# Antibody Fv design against a Solimonas DUF4224 domain-containing protein

Target sequence: MFLTDEEIESLTRKKQHAAQARALDAIGLKYAMRGDGSLVVLHSAVEALLNPDTKRKPKPAIPEPNWDAIR

Starting Fv, with heavy (HC) and light (LC) chains each numbered sequentially: VH: QVQLVQSGGGLVQPGGSLRVSCAASGFNFKDYWMDWVRQAPGKGFEWVGRSKNKQAGFTTEYAASVRGRFTISRHTSEDLLYLELNTVKTEDTAVYFCARLGFKIDEGGGIVLILDIWGQGTMVTVSS VL: DIQMTQSPSSVSASVGDRVIITCRASQGIGSDLAWYQQKPGRAPRLLIYDASRLASGVPSRFSGRGSGTEFTLTINSLQPEDFATYYCQQDDSSPPTFGGGTKVEIK

Predicted starting complex, target first:
Amino acid sequence: MFLTDEEIESLTRKKQHAAQARALDAIGLKYAMRGDGSLVVLHSAVEALLNPDTKRKPKPAIPEPNWDAIR
Amino acid sequence: QVQLVQSGGGLVQPGGSLRVSCAASGFNFKDYWMDWVRQAPGKGFEWVGRSKNKQAGFTTEYAASVRGRFTISRHTSEDLLYLELNTVKTEDTAVYFCARLGFKIDEGGGIVLILDIWGQGTMVTVSS
Amino acid sequence: DIQMTQSPSSVSASVGDRVIITCRASQGIGSDLAWYQQKPGRAPRLLIYDASRLASGVPSRFSGRGSGTEFTLTINSLQPEDFATYYCQQDDSSPPTFGGGTKVEIK
Repeated sequence: MFLTDEEIESLTRKKQHAAQARALDAIGLKYAMRGDGSLVVLHSAVEALLNPDTKRKPKPAIPEPNWDAIR
Repeated sequence: QVQLVQSGGGLVQPGGSLRVSCAASGFNFKDYWMDWVRQAPGKGFEWVGRSKNKQAGFTTEYAASVRGRFTISRHTSEDLLYLELNTVKTEDTAVYFCARLGFKIDEGGGIVLILDIWGQGTMVTVSS
Repeated sequence: DIQMTQSPSSVSASVGDRVIITCRASQGIGSDLAWYQQKPGRAPRLLIYDASRLASGVPSRFSGRGSGTEFTLTINSLQPEDFATYYCQQDDSSPPTFGGGTKVEIK
């Protein structure tokens, strides 16, 4: 479902939320921010970005989450 | 094959303007942050600025030394990156490189950002 | 901005020598350090990323070490094609910044 804070730190190799966001922005990975600045990242978003074969996504059968609603 | 091919540049008087261009091929241009980096003759490198990717709306950042004078933009359907140098000074004399901010995955699954593809460079000389 | 200090500024060495180049960051950058080789009139070529990882096609005589604030590039058995200027670069935080360079000259 969502990456844990530890998984986000491992993925971005950054401890500070702003630096984590910069790393995700640079690679075009979608995320949302909580009110405390921590990030919300879906496992499926990471898998889609890091697997080259999945970069050519088929049309989704299931609507994506409302990223703006997750805070 | 992934490459960046530059054009433009040349001689310009102080206070003048010119444009340097960078043509991308072999990769999905709009998905990457793109940087401009300059090298004064006999000197090291100075980051000039960047155009972020499509997801960030192609927003830009600039080094303090050029903010307000230089403009970075894209022609996305033609895979072109531009640097417009305005109100130039003699200290802007340099070779200007475009570069792609790419990424690699380390052994732990972490993202490593790198300037992995560079253009050949374009000389800009600011002289009366 | 993170200042990158590189030493030495130049070195003269013979083919077969071991050359060591040092880069220091003004604050900790983890392992977010790249090394580039530049020959006159050319674009830089990525040698090392993530402090120690060889870029594709780079000979194994090149190696990198370090983390935090102190980093080294080693050329183990210098070859004629290795005379060039070498630069370190951090991208731990914006703006990316570069060392002043080390010119390697072959006697």

All structures and binding effects described here were computed, not measured at the bench.

## Contacts around target Arg13, Arg22 and Asp25

The first candidate, HC L101F with LC D32R, had weaker predicted binding than the starting design, which remained the template. HC Phe101 packed more fully against target Ala26. LC Asp32, however, had formed salt bridges with target Arg13 and Lys14, and arginine placed a positive charge beside both. New backbone hydrogen bonds probably could not offset that repulsion.

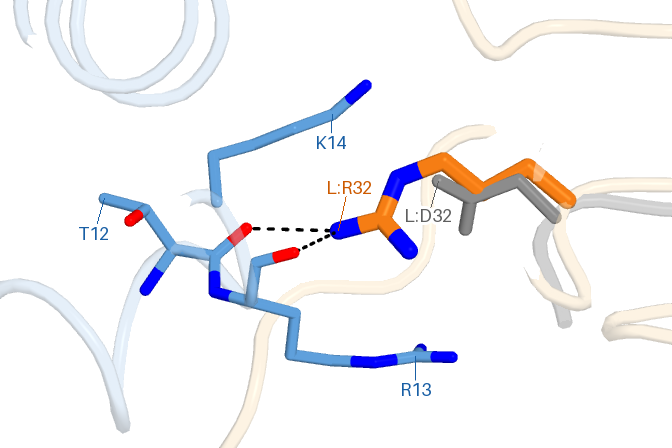
LC D32R beside target Thr12, Arg13 and Lys14, with the old side chain gray, the new one orange and target residues blue. Dashes in these pictures mark polar contacts in a single prediction; the text counts only contacts that most of the models share.

HC K30R/A56V strengthened the modelled interaction and became the template. HC position 30 made no stable contact before or after. In CDR-H2, Val56 reached target Asp25, which alanine had not, and HC Gln55 gained a hydrogen bond to that residue, while HC Trp33 lost one to its backbone. The larger side chain may have filled spare space.

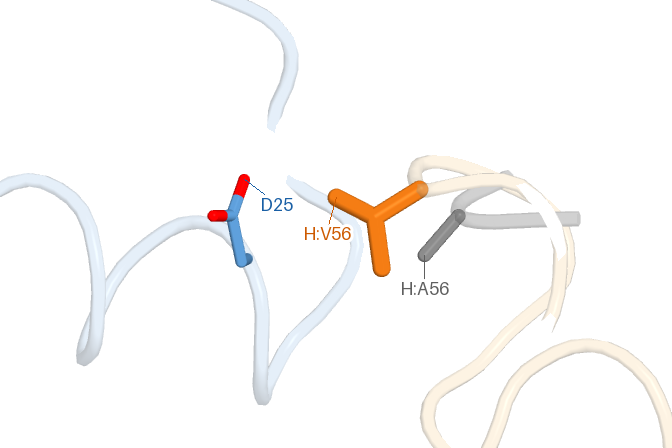
HC A56V and target Asp25.

HC W33F with LC S94R was predicted to be harmful and was dropped. HC Trp33 had spanned target Arg22, Asp25 and Ala26, whereas the smaller phenylalanine missed Arg22. LC Arg94 did pack against that target arginine, but brought a like charge. Either edit could explain the loss.

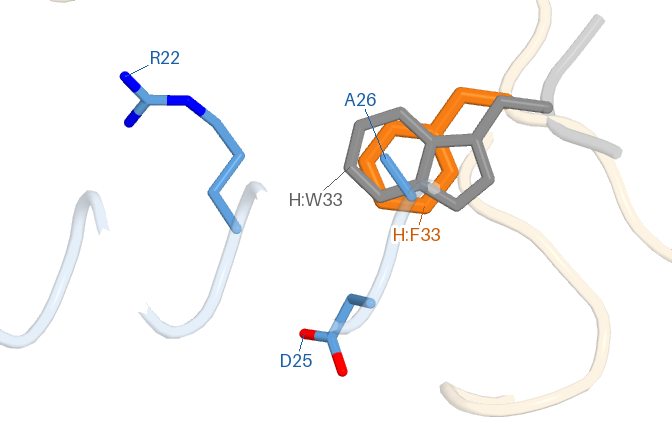
HC W33F with target Arg22, Asp25 and Ala26.

## CDR-H3 and the flanking loops

With HC G110L/I111L/L113N and LC D91S, the modelled interface deteriorated sharply, and the template was kept. No reliable pose emerged, so the new contacts were unknown. In the template, HC Ile111 had packed on target Leu11 and Ile27, HC Leu113 on target Ala26, and LC Asp91 had paired with target Arg22. Disturbing these while replacing a flexible glycine may have left too little anchorage.

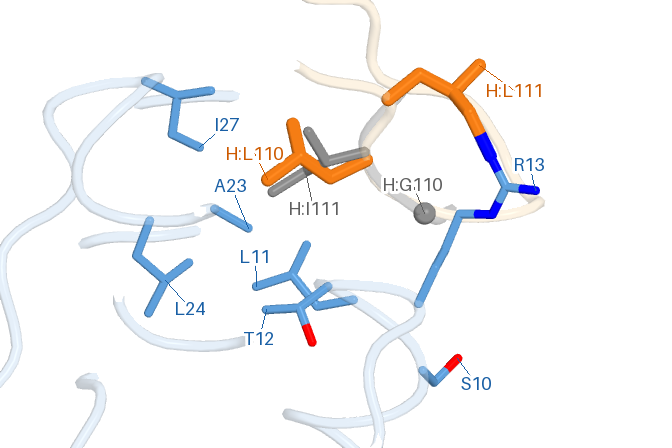
HC G110L/I111L with target Ser10 to Arg13, Ala23, Leu24 and Ile27.

HC Q55H/F58Y/F103Y with LC S94D was predicted to be advantageous and became the new template. LC Asp94 formed a salt bridge with target Arg22, which serine had only grazed. HC His55 exchanged glutamine's hydrogen bonds for packing across target Asp25, Gly28 and Lys30. HC Tyr103 kept target Ile27 but lost Leu50, and HC Tyr58 made no stable contact. The added charge pair was a plausible contributor, though it was not tested alone.

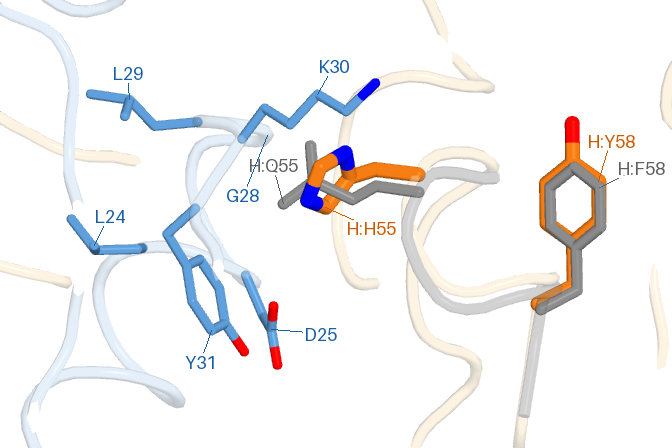
HC Q55H/F58Y beside target Leu24, Asp25 and Gly28 to Tyr31.

Predicted binding was much weaker for HC L101E with LC A55Q, which was discarded. HC Leu101 had lightly touched target Ala26; in a shifted pose, glutamate only brushed target Arg22 and formed no salt bridge. LC position 55 stayed out of contact. An unpaired charge at the interface may have been costly, but the contacts did not explain so large a loss.

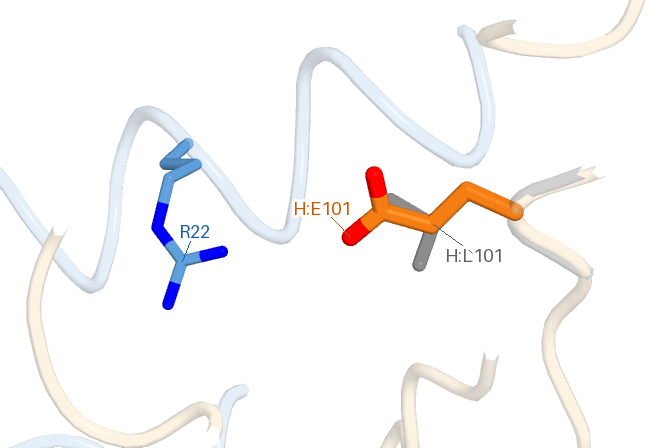
HC L101E and target Arg22, with the old binder superimposed on the new pose.

HC R50Y/N53E/I105S with LC S31N was predicted to be severely damaging and was set aside. Its pose was too uncertain to interpret. The edits removed a like charge near target Arg22, but also replaced HC Asn53, which hydrogen-bonded to the target backbone at Asp25 and Ala26, and HC Ile105, which packed on target Leu50. LC Ser31 had hydrogen-bonded to target Arg13. Glutamate near target Asp25 could have added repulsion.

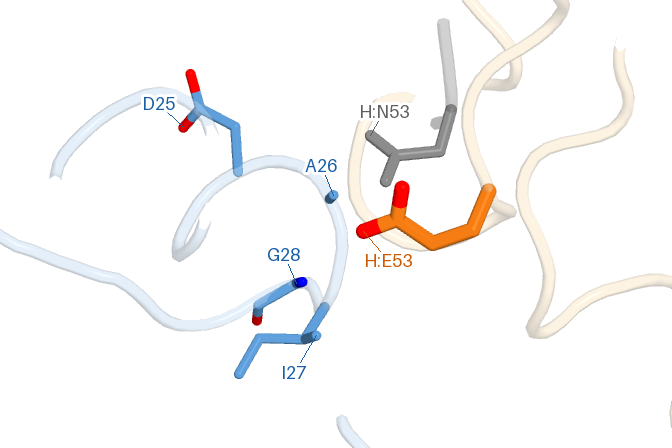
HC N53E with target Asp25 to Gly28.

The modelled interaction weakened with HC W33F and LC P96L, so the template stood. HC Phe33 again failed to reach target Arg22, while LC position 96 had no stable contact in either form. HC His55 also lost target Asp25 and Lys30. The recurrence suggested that tryptophan's larger ring mattered.

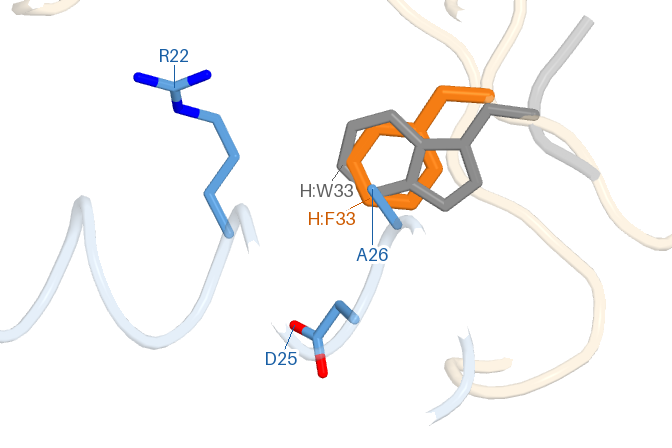
HC W33F against target Arg22, Asp25 and Ala26.

## The target's Arg13–Lys14 loop

HC V112I with LC S31T left predicted binding about the same and was not adopted. Both edits were conservative: HC Ile112 still packed on target Arg13, and LC Thr31 retained a hydroxyl to hydrogen-bond with it. Arg13 gained a salt bridge from HC Asp106 and lost one from LC Asp32, perhaps an even trade.

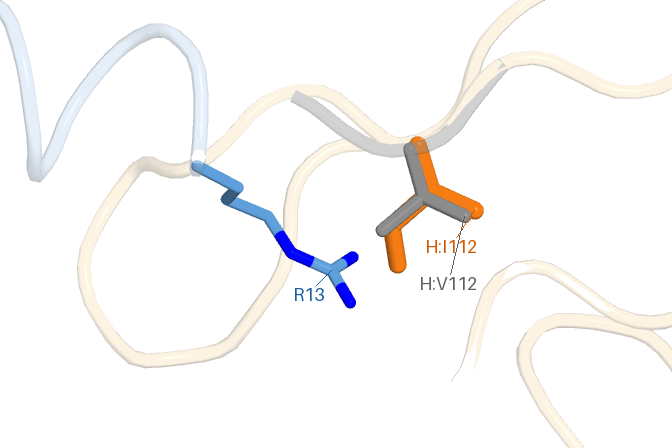
HC V112I and target Arg13.

HC D106Q with LC D92Q was predicted to be harmless, though no advance, and the template was retained. HC Asp106 had only skimmed target Arg13, and glutamine made no stable contact. LC Gln92 replaced a salt bridge to target Lys14 with a hydrogen bond, suggesting that a neutral polar partner could suffice there.

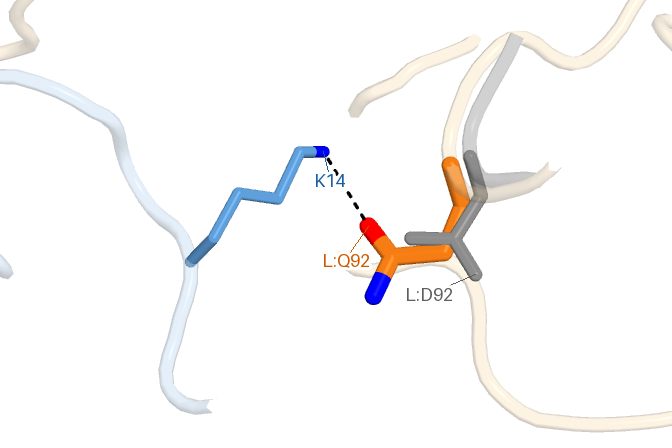
LC D92Q and target Lys14.

## The target's Arg22–Lys30 stretch and its surroundings

For HC N53Q/G109L, the modelled interface deteriorated, and neither edit was kept. HC Asn53 had bonded to the backbone of both target Asp25 and Ala26; glutamine, one carbon longer, held only Asp25. HC Leu109 gained a backbone hydrogen bond to target Arg13, but HC Val112 stopped packing there. Asparagine's length may have suited the site better.

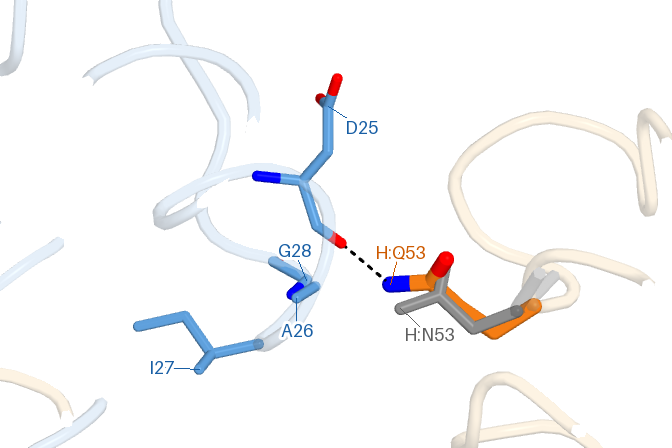
HC N53Q beside target Asp25 to Gly28.

HC Y103R with LC D32A/D91N/D94G made predicted binding far weaker and was rejected. HC Arg103 still lay against target Ile27, although a charge is a poor match for that nonpolar residue. The LC edits removed three carboxylates and their salt bridges to target Arg13, Lys14 and Arg22, the likeliest source of the loss.

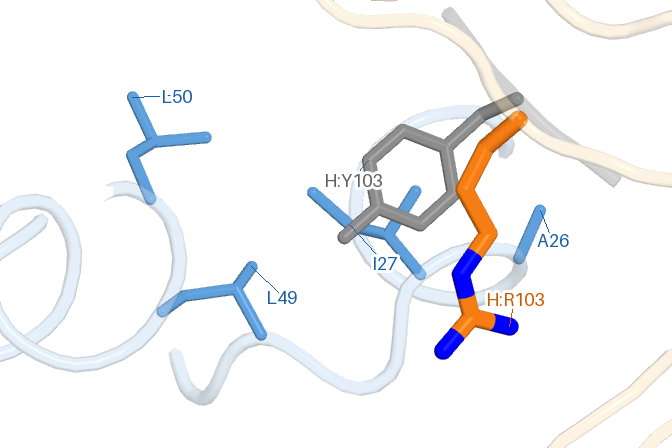
HC Y103R with target Ala26, Ile27, Leu49 and Leu50.

HC H55Y/I105M/V112M with LC D94M was predicted to be very harmful, leaving the template in place. HC Tyr55 kept only target Gly28 of histidine's three partners. HC Met105 nearly lost target Leu50, while HC Met112 preserved packing on target Arg13. LC Met94 touched target Arg22 but could not pair with its charge. These losses probably added up.

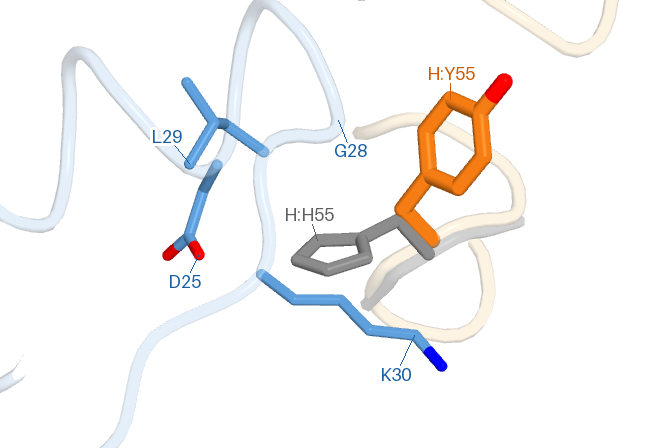
HC H55Y with target Asp25, Gly28, Leu29 and Lys30.

The modelled interaction was also much weaker with HC H55F/L101F/Y103Q/G109N, which went no further. HC Phe55 packed on target Ile27 and Gly28, giving up Asp25 and Lys30, polar neighbors that may suit histidine better. HC Gln103 still met target Ile27, without an aromatic ring. HC Phe101 and Asn109 made only glancing contacts. No single edit could be blamed.

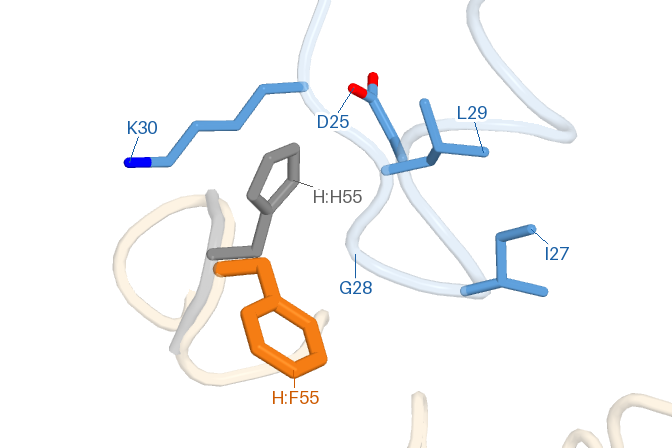
HC H55F with target Asp25 and Ile27 to Lys30.

HC W33F/L101Y/I111T with LC D92A was predicted to be damaging and was not carried forward. The pose shifted, and HC Tyr101 hydrogen-bonded to target Arg22, which HC Phe33 once more missed. HC Thr111 kept the backbone pairing with target Leu11 but lost isoleucine's packing on Leu11 and Ile27. LC Ala92 gave up the salt bridge to target Lys14. New polar bonds apparently did not repay these losses.

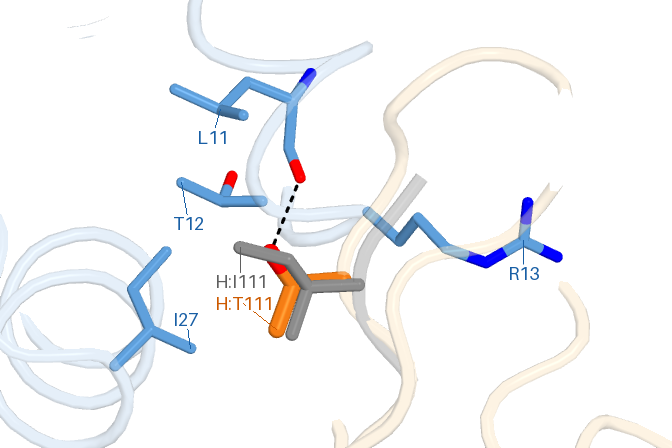
HC I111T with target Leu11, Thr12, Arg13 and Ile27, the old binder overlaid on the new pose.

Predicted binding fell steeply with HC W33T/Y103L/G109V and LC D32N, so the template was unchanged. In a shifted pose, small HC Thr33 lost all of tryptophan's contacts. HC Leu103 stayed on target Ile27, and HC Val109 reached target Arg13. LC Asn32 offered hydrogen bonds in place of salt bridges to target Arg13 and Lys14. Losing both the large ring and the charge probably outweighed the gains.

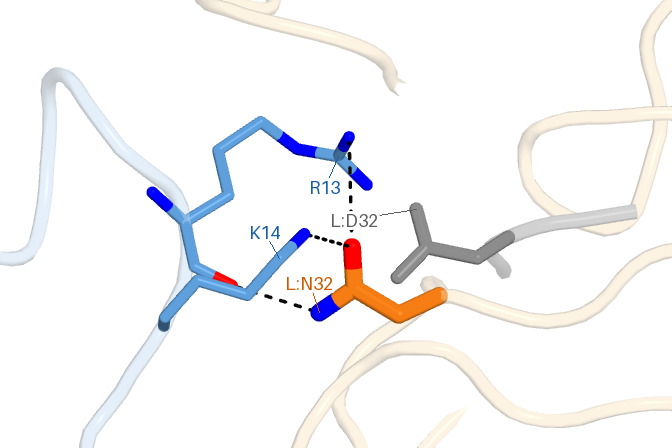
LC D32N with target Arg13 and Lys14.

HC H55I/G110L/L113R with LC D91G greatly weakened the modelled interaction and was discarded. It yielded no dependable pose. Like an earlier candidate without one, it enlarged HC Gly110, put a polar side chain in place of HC Leu113 on target Ala26, and removed LC Asp91 from target Arg22. Any of these, or the replacement of HC His55, could have been responsible.

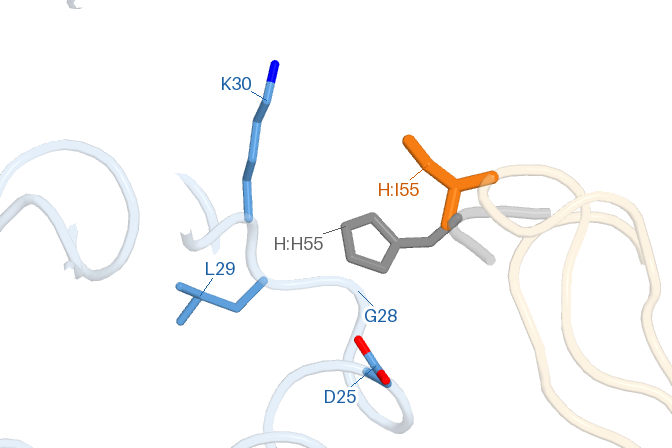
HC H55I with target Asp25, Gly28, Leu29 and Lys30, the variant placed on the template's pose.

## What the target wants from a binder

The best design carried HC K30R/Q55H/A56V/F58Y/F103Y and LC S94D. Its predicted binding was stronger than the starting design's, and its interface was modelled with moderate confidence.

Final sequence: VH: QVQLVQSGGGLVQPGGSLRVSCAASGFNFRDYWMDWVRQAPGKGFEWVGRSKNKHVGYTTEYAASVRGRFTISRHTSEDLLYLELNTVKTEDTAVYFCARLGYKIDEGGGIVLILDIWGQGTMVTVSS VL: DIQMTQSPSSVSASVGDRVIITCRASQGIGSDLAWYQQKPGRAPRLLIYDASRLASGVPSRFSGRGSGTEFTLTINSLQPEDFATYYCQQDDSDPPTFGGGTKVEIK

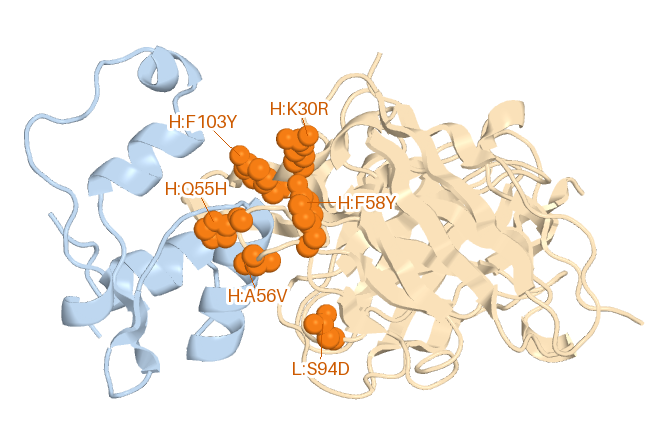
The final complex, with the target pale blue, the binder pale orange and side chains that differ from the start shown as orange spheres.

The predictions favored acidic LC residues facing the target's basic ones: Asp32 and Asp50 at target Arg13, Asp32 also at Lys14, and Asp91 and Asp94 at Arg22. LC position 92 tolerated glutamine, and LC position 31 either serine or threonine.

On the HC, they favored broad Trp33 across target Arg22, Asp25 and Ala26, short Asn53 for backbone hydrogen bonds, and His55 and Val56 beside target Asp25. CDR-H3 supplied the nonpolar packing, with Tyr103 on target Ile27, Ile105 on Leu50, Ile111 on Leu11 and Ile27, and Leu113 on Ala26.

The predictions disfavored candidates that added positive charge opposite target Arg13, Lys14 or Arg22, stripped several LC carboxylates, shrank HC Trp33, replaced HC Leu101, enlarged HC Gly109 or Gly110, or made the aliphatic CDR-H3 contacts polar. Because every candidate combined edits, these preferences remained inferences from recurring patterns.